# Fitting a nanobody to a helical face of ComFB

The nanobody covers a helical surface of the late competence development protein ComFB, where isoleucines and alanines form a nonpolar patch alongside acidic glutamates. Every structure and outcome here is computed, and none has been confirmed by experiment.

Target sequence: MYVVKNLMEEVVQKYYEKIIDELDVCKCEKCKADVMALALNRLPPRYCVTEEGKMYVKLKELEIQFEIDIIAALAAAAYIVKNNMRHEERDCKNEM

Starting nanobody: EVQLVESGGGLVQAGGSLRLSCVASGISSISFAMAWYRQPPGNERDWVATIIRRRSRYADSVKGRFTVSRDNAKNTLYLQMNSLEPEDTATYYCWDVARQIWGQGTLVTVSS

Modelled complex:
């Protein structure tokens, strides 16, 4: 079956998990969602039509092409979230 | 309080070499993701090179001529520029990508 996917979402999620600890930002589910959304909005979407099971090659190519852009987008997003938190730090710990 | 200061720029003849340095102060080390950008006169800032941990990548226009490296003990990022061309004339900036901090820039002028 062929599917349409924005591969940038997959690659950004991968990089988030690899680097978020070095970006000095809250890692709660709310802040994670904010960082992911802000980062994705700073990056070009990469929609493609692919067969299930062939995704990994396309993801690798995207990583090579956009690595610094993805890291920069995540860092910029983390900076925004850190300095403009939508809730108090204690809320992040409790996820209210 | 955290600052990045570039140095090593200047006037050099085509075919020559320069080594740029970017020294960080106010922090214990530069981040895992550092980059060099350059802004030619009257133009936008262009990506030159990136070093992410130990892996380096280069813009096609500088590949084979420029080498980025880091010395974590000295908290310093380097850009070795060889076989310089007049098109390399620009203000060169270092960027701590993880911290979102830019340096002040150092001017490189390559004369023919």

Numbering runs sequentially along each chain, without an antibody scheme. Initially, CDR1's Phe32 rests against target Ile19, Glu22 and Ile71. In CDR2, Arg53 and Arg55 form salt bridges with target Glu22 and Glu67, while CDR3 covers target Ala72, Ala75 and Ala76. Each candidate is built on the baseline, the best design so far.

## Candidate 1

Would A33L+R57K be considered an affinity-maturing change? No, it erodes predicted affinity. Binder Leu33 gains packing against target Ile71, and CDR2's Lys57 pairs with target Glu67 and meets Ile68. However, binder Phe32 loses its contact with Ile71, which may outweigh those gains. Neither mutation is kept.

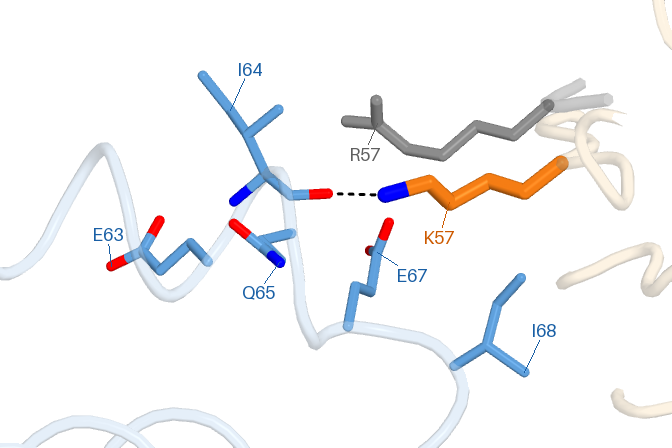
R57K, with the old side chain gray, the new one orange, and target residues including Glu67 and Ile68 blue. Dashes in these pictures mark polar contacts in a single prediction; the text counts only contacts that most of the models share.

## Candidate 2

What's the verdict on F32L+R55K? Unfavourable, with weaker predicted binding. The binder trades an aromatic ring for a smaller side chain and alters its salt-bridge partner for target Glu67. No reliable pose emerges to tell the effects apart, and the starting design stays.

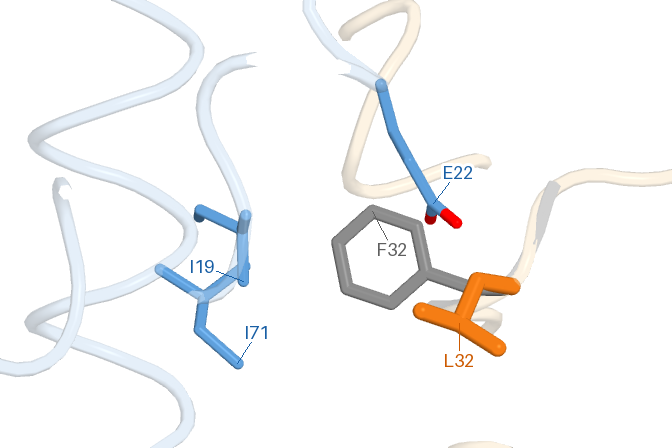
F32L laid onto the earlier pose, beside target Ile19, Glu22 and Ile71.

## Candidate 3

What's the binding outcome of S28A+A33L+R53S+V97A? A predicted improvement, making this the baseline. Binder Leu33 packs against target Ile71 and Ala72, while the smaller Ala97 in CDR3 still reaches Ala72. Binder Phe32 and Ala98 gain contact with target Ala75, and binder Arg99 with target Tyr79.

Binder Ser53 gives up the salt bridge to target Glu22, and position 28 makes no lasting contact before or after. Enlarging one side chain while trimming others may seat the loops better, but no single mutation can take the credit.

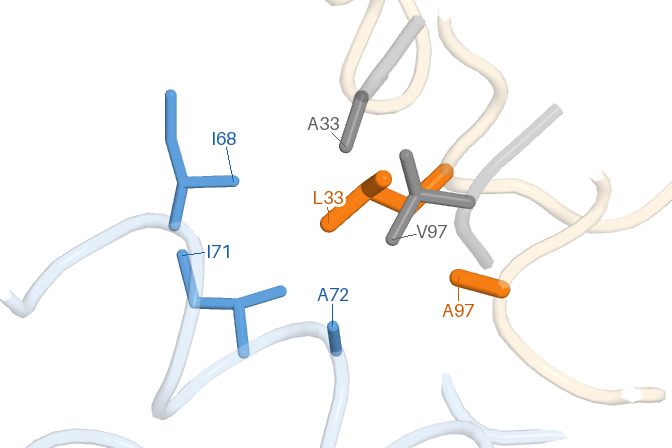
V97A and A33L with target Ile68, Ile71 and Ala72.

## Candidate 4

How does R57M+A98D+R99M+Q100E stack up against the baseline? Far behind on predicted binding, with no dependable pose. In the baseline, binder Arg57 pairs with target Glu67, and binder Gln100 hydrogen-bonds to target Arg42. Removing positive charges and adding negative ones plausibly suits this partly acidic, largely nonpolar surface poorly.

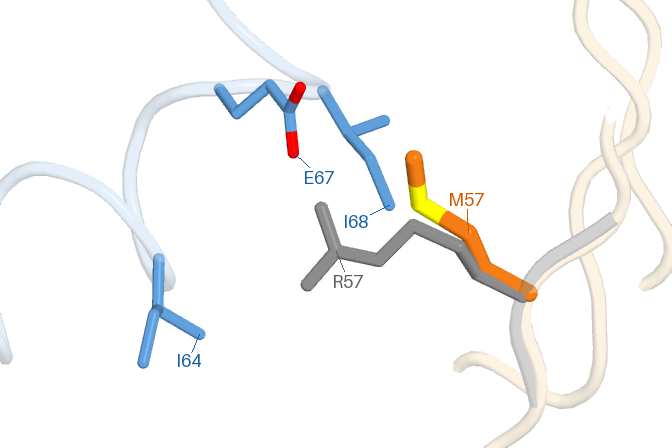
R57M superimposed on the earlier pose, near target Ile64, Glu67 and Ile68.

## Candidate 5

Would S31P+F32I+A97G+A98G mature affinity? No, predicted affinity falls sharply, and the nanobody's placement becomes uncertain. The glycines remove methyl groups that touch target Ala72, Ala75 and Tyr79 and may loosen CDR3, though the CDR1 mutations could also contribute.

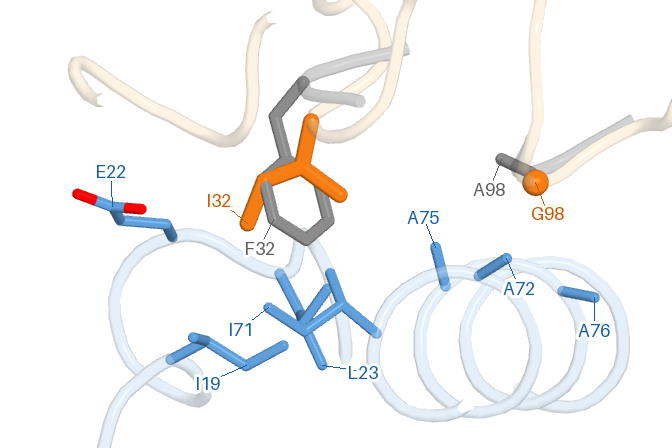
F32I and A98G with target Ile19, Glu22, Ile71 and Ala75.

## Candidate 6

What's the verdict on L33G+A98M? Strongly unfavourable in the prediction, which finds no convincing pose. Glycine removes the binder leucine lying against target Ile71 and Ala72, while methionine may be too long for the space beside target Ala75.

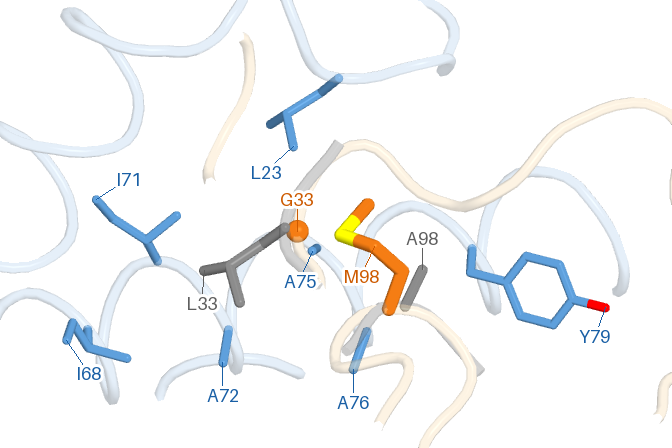
A98M and L33G laid onto the earlier pose, near target Ile71, Ala72, Ala75 and Tyr79.

## Candidate 7

What's the binding outcome of F32Y+T50D+S53F+A98N? A large predicted reduction, leaving the pose unresolved. Binder Thr50 ordinarily meets target Ile68, and binder Ala98 meets target Ala75. Burying aspartate or asparagine there would probably strip away their water without supplying polar partners.

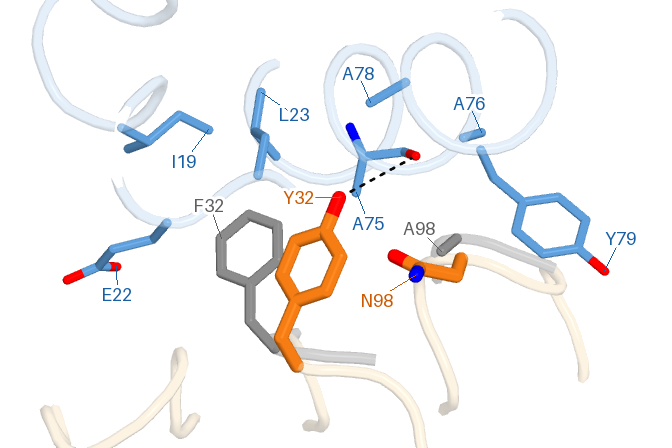
F32Y and A98N with target Ile19, Glu22, Ala75 and Tyr79.

## Candidate 8

How does S31D+T50N+S53N+A98L compare with the baseline? Far behind on modelled binding, without a trustworthy pose. Binder Leu98 may crowd target Ala75, and Asp31 adds charge where the binder's serine only grazes that same alanine.

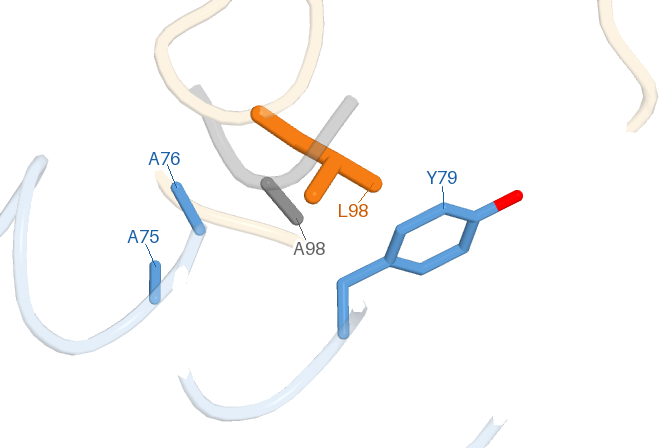
A98L beside target Ala75, Ala76 and Tyr79.

## Candidate 9

Would L33Y+I52S+S53P+A97V count as affinity-maturing? No, expected affinity drops steeply, and no clear arrangement emerges. Binder positions 33 and 97 both grow beside target Ala72, possibly competing for room, while serine replaces an isoleucine that covers target Ile71.

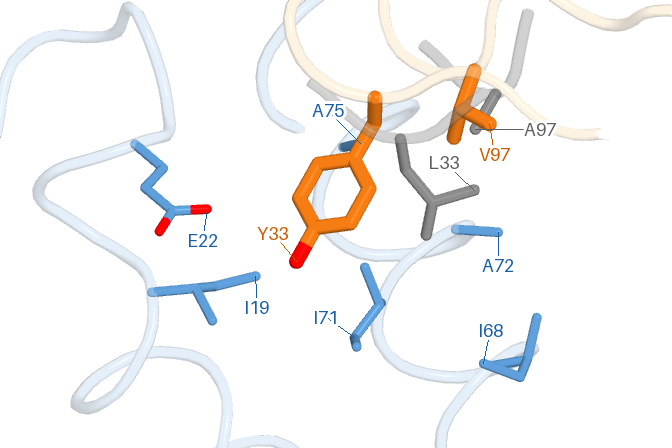
L33Y and A97V with target Ile68, Ile71 and Ala72.

## Candidate 10

What's the verdict on S53Q+A97I? Unfavourable, with much weaker predicted binding and an uncertain pose. Binder Ser53 only brushes target Glu22, whereas binder Ala97 sits against target Ala72. Crowding by the branched isoleucine is plausible, although glutamine's effect is not separated out.

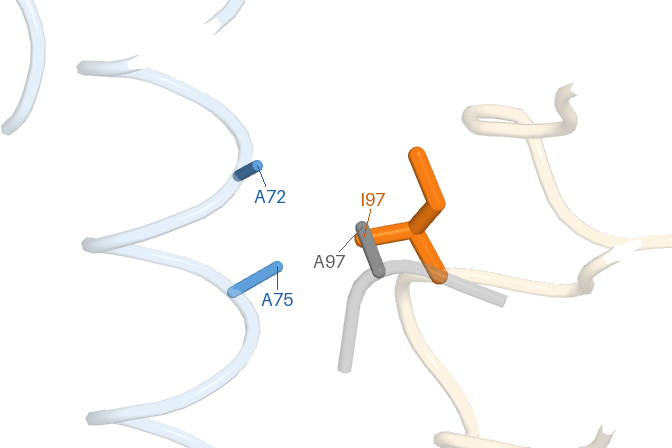
A97I beside target Ala72 and Ala75.

## Candidate 11

What's the binding outcome of R99D? A large predicted reduction from this mutation alone, with no reliable pose. Binder Arg99 lies against target Tyr79. Short, negatively charged aspartate probably cannot reproduce the contact that a long, positive side chain makes with an aromatic ring.

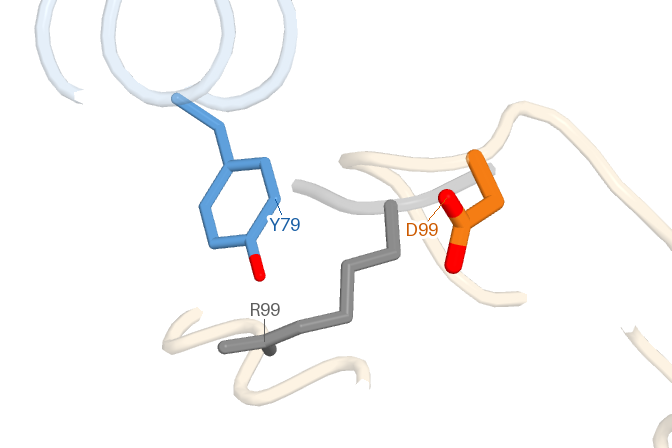
R99D beside target Tyr79.

## Candidate 12

How does F32R+L33V+A97F+R99L stack up? Far behind the baseline in predicted binding, and its placement is unclear. Arginine brings charge to the binder position facing target Ile19, Leu23 and Ile71, while phenylalanine may overfill the space at target Ala72.

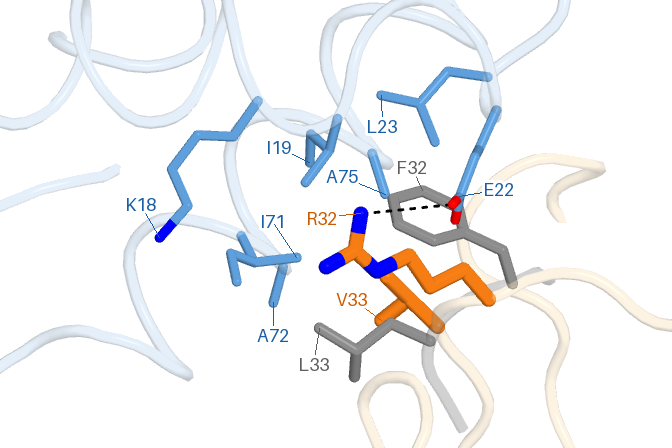
F32R and L33V with target Ile19, Leu23, Ile71 and Ala72.

## Candidate 13

Would F32H+L33Y+A98W+R99L mature affinity? No, computed affinity erodes badly, with no credible pose. Both mutated CDR1 side chains become more polar where they face target Ile71, and tryptophan likely needs more room than target Ala75 and Tyr79 leave.

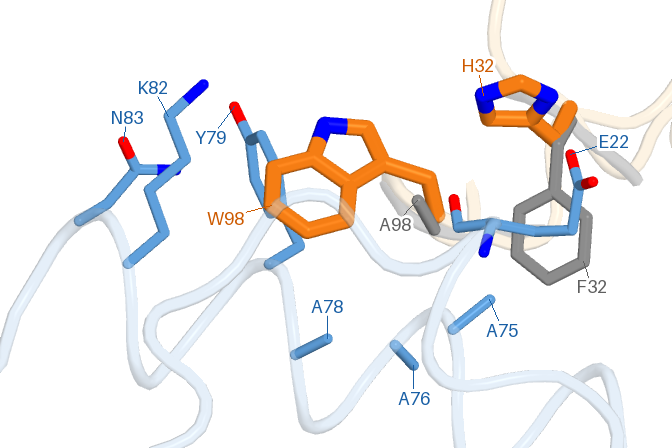
F32H and A98W overlaid on the earlier pose, near target Glu22, Ala75 and Tyr79.

## Candidate 14

What's the verdict on F32V+R57N+A97V+A98L? Unfavourable, with binding expected to be far weaker. The pose is indeterminate, but asparagine cannot preserve the salt bridge to target Glu67, and enlarging both CDR3 alanines may push that loop off the helix.

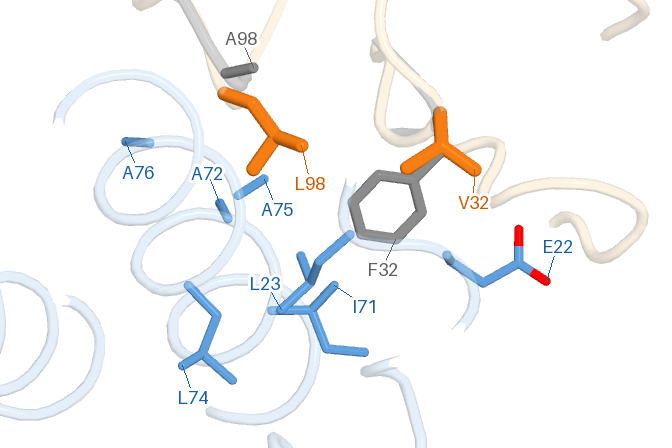
F32V and A98L laid onto the earlier pose, near target Leu23, Ile71 and Ala75.

## Candidate 15

What's the binding outcome of F32W+T50D+R57F+A97L? A steep predicted reduction, so candidate 3 remains the baseline. With no settled pose, the possible causes include charge beside target Ile68 and excess bulk at binder positions 32 and 97.

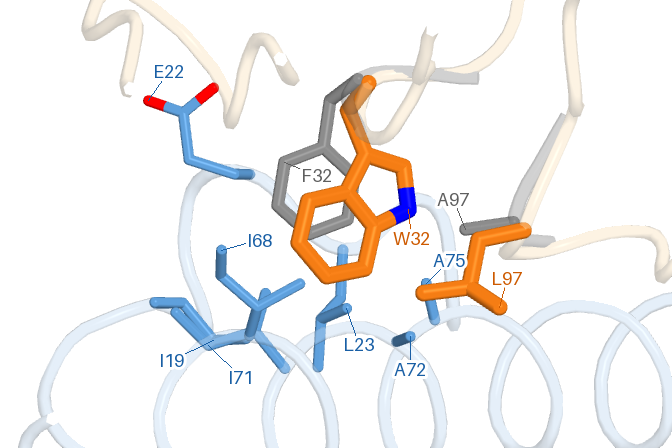
F32W and A97L superimposed on the earlier pose, near target Ile19, Ile71 and Ala72.

## Candidate 16

How does R57Y stack up against the baseline? Ahead on predicted binding, and it is carried forward. This CDR2 position loses its salt bridge to target Glu67, but tyrosine keeps contact with target Ile68 and adds Ile64. A broad ring covering these isoleucines appears to be worth more than the charge pair.

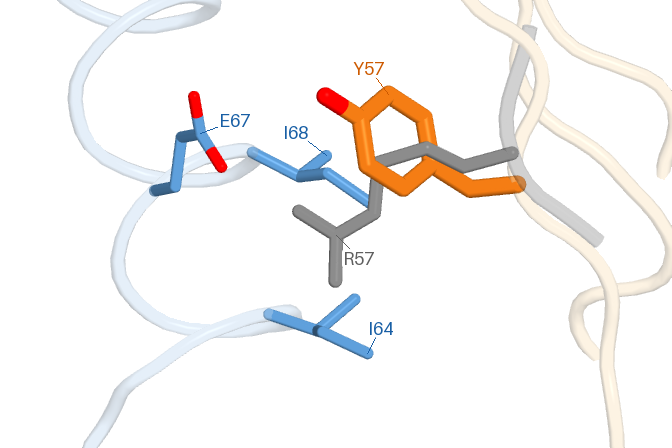
R57Y with target Ile64, Glu67 and Ile68.

## Candidate 17

Would F32I+S56P be considered affinity-maturing? Yes, predicted affinity rises, and both mutations join the baseline. Binder Ile32 retains target Ile19 and Glu22 but releases Leu23, Ile71 and Ala75, while binder Leu33 now reaches target Ile68.

Binder Pro56, like the serine before it, has no consistent target contact, though it may stiffen CDR2. The contacts alone do not explain the gain. F32I also appears in candidate 5, a reminder that a group's outcome need not apply to each member.

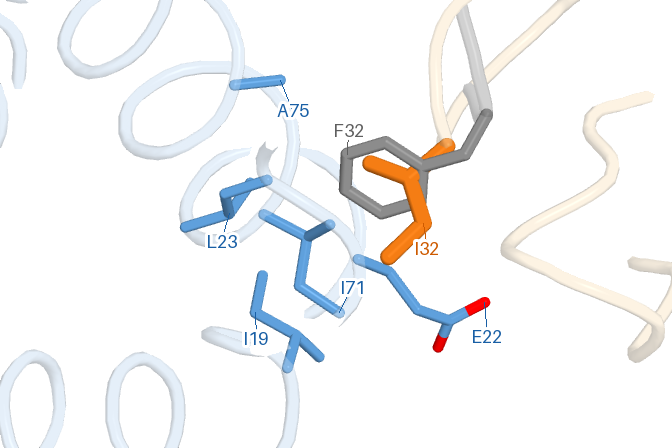
F32I with target Ile19, Glu22, Leu23, Ile71 and Ala75.

## Candidate 18

What's the verdict on S53N+R99F? Unfavourable, with far weaker predicted binding. Binder Asn53 keeps serine's hydrogen bond to target Glu22 and adds packing, and binder Phe99 still meets target Tyr79. Binder Ala98 loses that tyrosine, hinting at a CDR3 shift, but this hardly accounts for so large a drop.

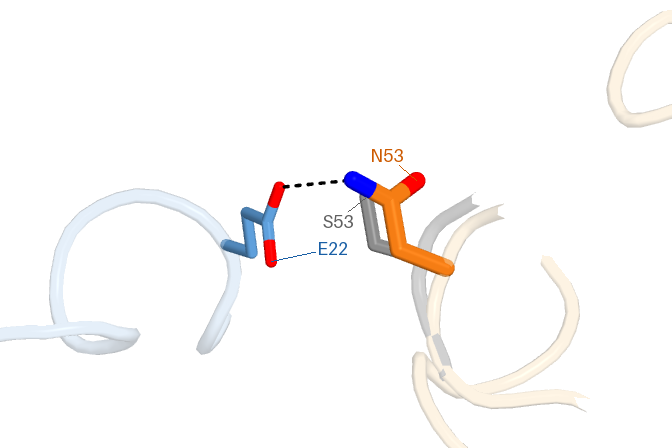
S53N beside target Glu22.

## Candidate 19

What's the binding outcome of L33A? A large predicted reduction, so leucine stays. Binder Leu33 spans target Ile68, Ile71 and Ala72, whereas alanine holds none of them. Binder Tyr57 also loses target Ile64, suggesting that the leucine both fills the central patch and steadies the packing around it.

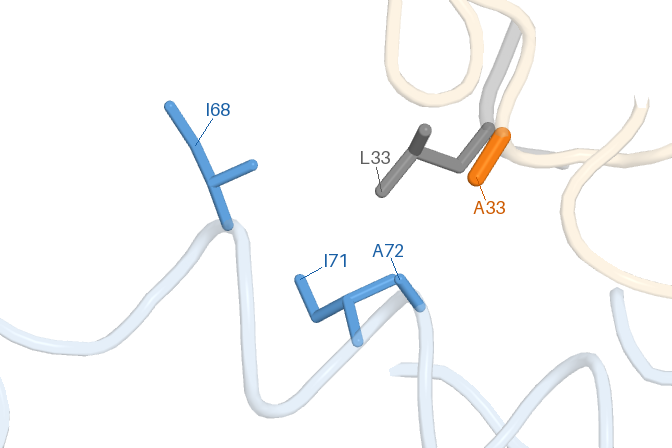
L33A with target Ile68, Ile71 and Ala72.

## What ComFB asks of a binder

Candidate 17 is the best overall, carrying S28A+F32I+A33L+R53S+S56P+R57Y+V97A. Its predicted binding is far better than the starting design's, with moderate confidence in the modelled interface.

Final nanobody: EVQLVESGGGLVQAGGSLRLSCVASGIASISILMAWYRQPPGNERDWVATIISRRPYYADSVKGRFTVSRDNAKNTLYLQMNSLEPEDTATYYCWDAARQIWGQGTLVTVSS

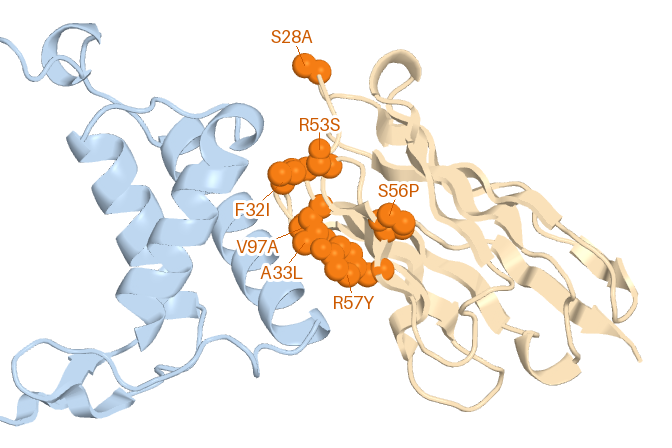
The final complex, with the target pale blue, the binder pale orange, and side chains that differ from the start as orange spheres.

The predictions favor nonpolar coverage of the target helix from Ile64 to Tyr79. Single mutations support leucine at binder position 33, tyrosine at 57, and arginine over aspartate at 99. In the final model, binder Tyr57 also hydrogen-bonds to target Glu67.

Binder Trp47, Thr50 and Ile52 gather around target Ile68, binder Trp95 covers target Ala72, and binder Ile32 reaches target Ile19. Binder Ser53 and Gln100 supply hydrogen bonds to target Glu22 and Arg42, respectively.

Alanine appears to suit binder positions 97 and 98, although that evidence comes only from combined mutations. Overall, the predictions favor keeping those positions small, and they argue against shrinking position 33 or placing acidic side chains against the target's nonpolar face.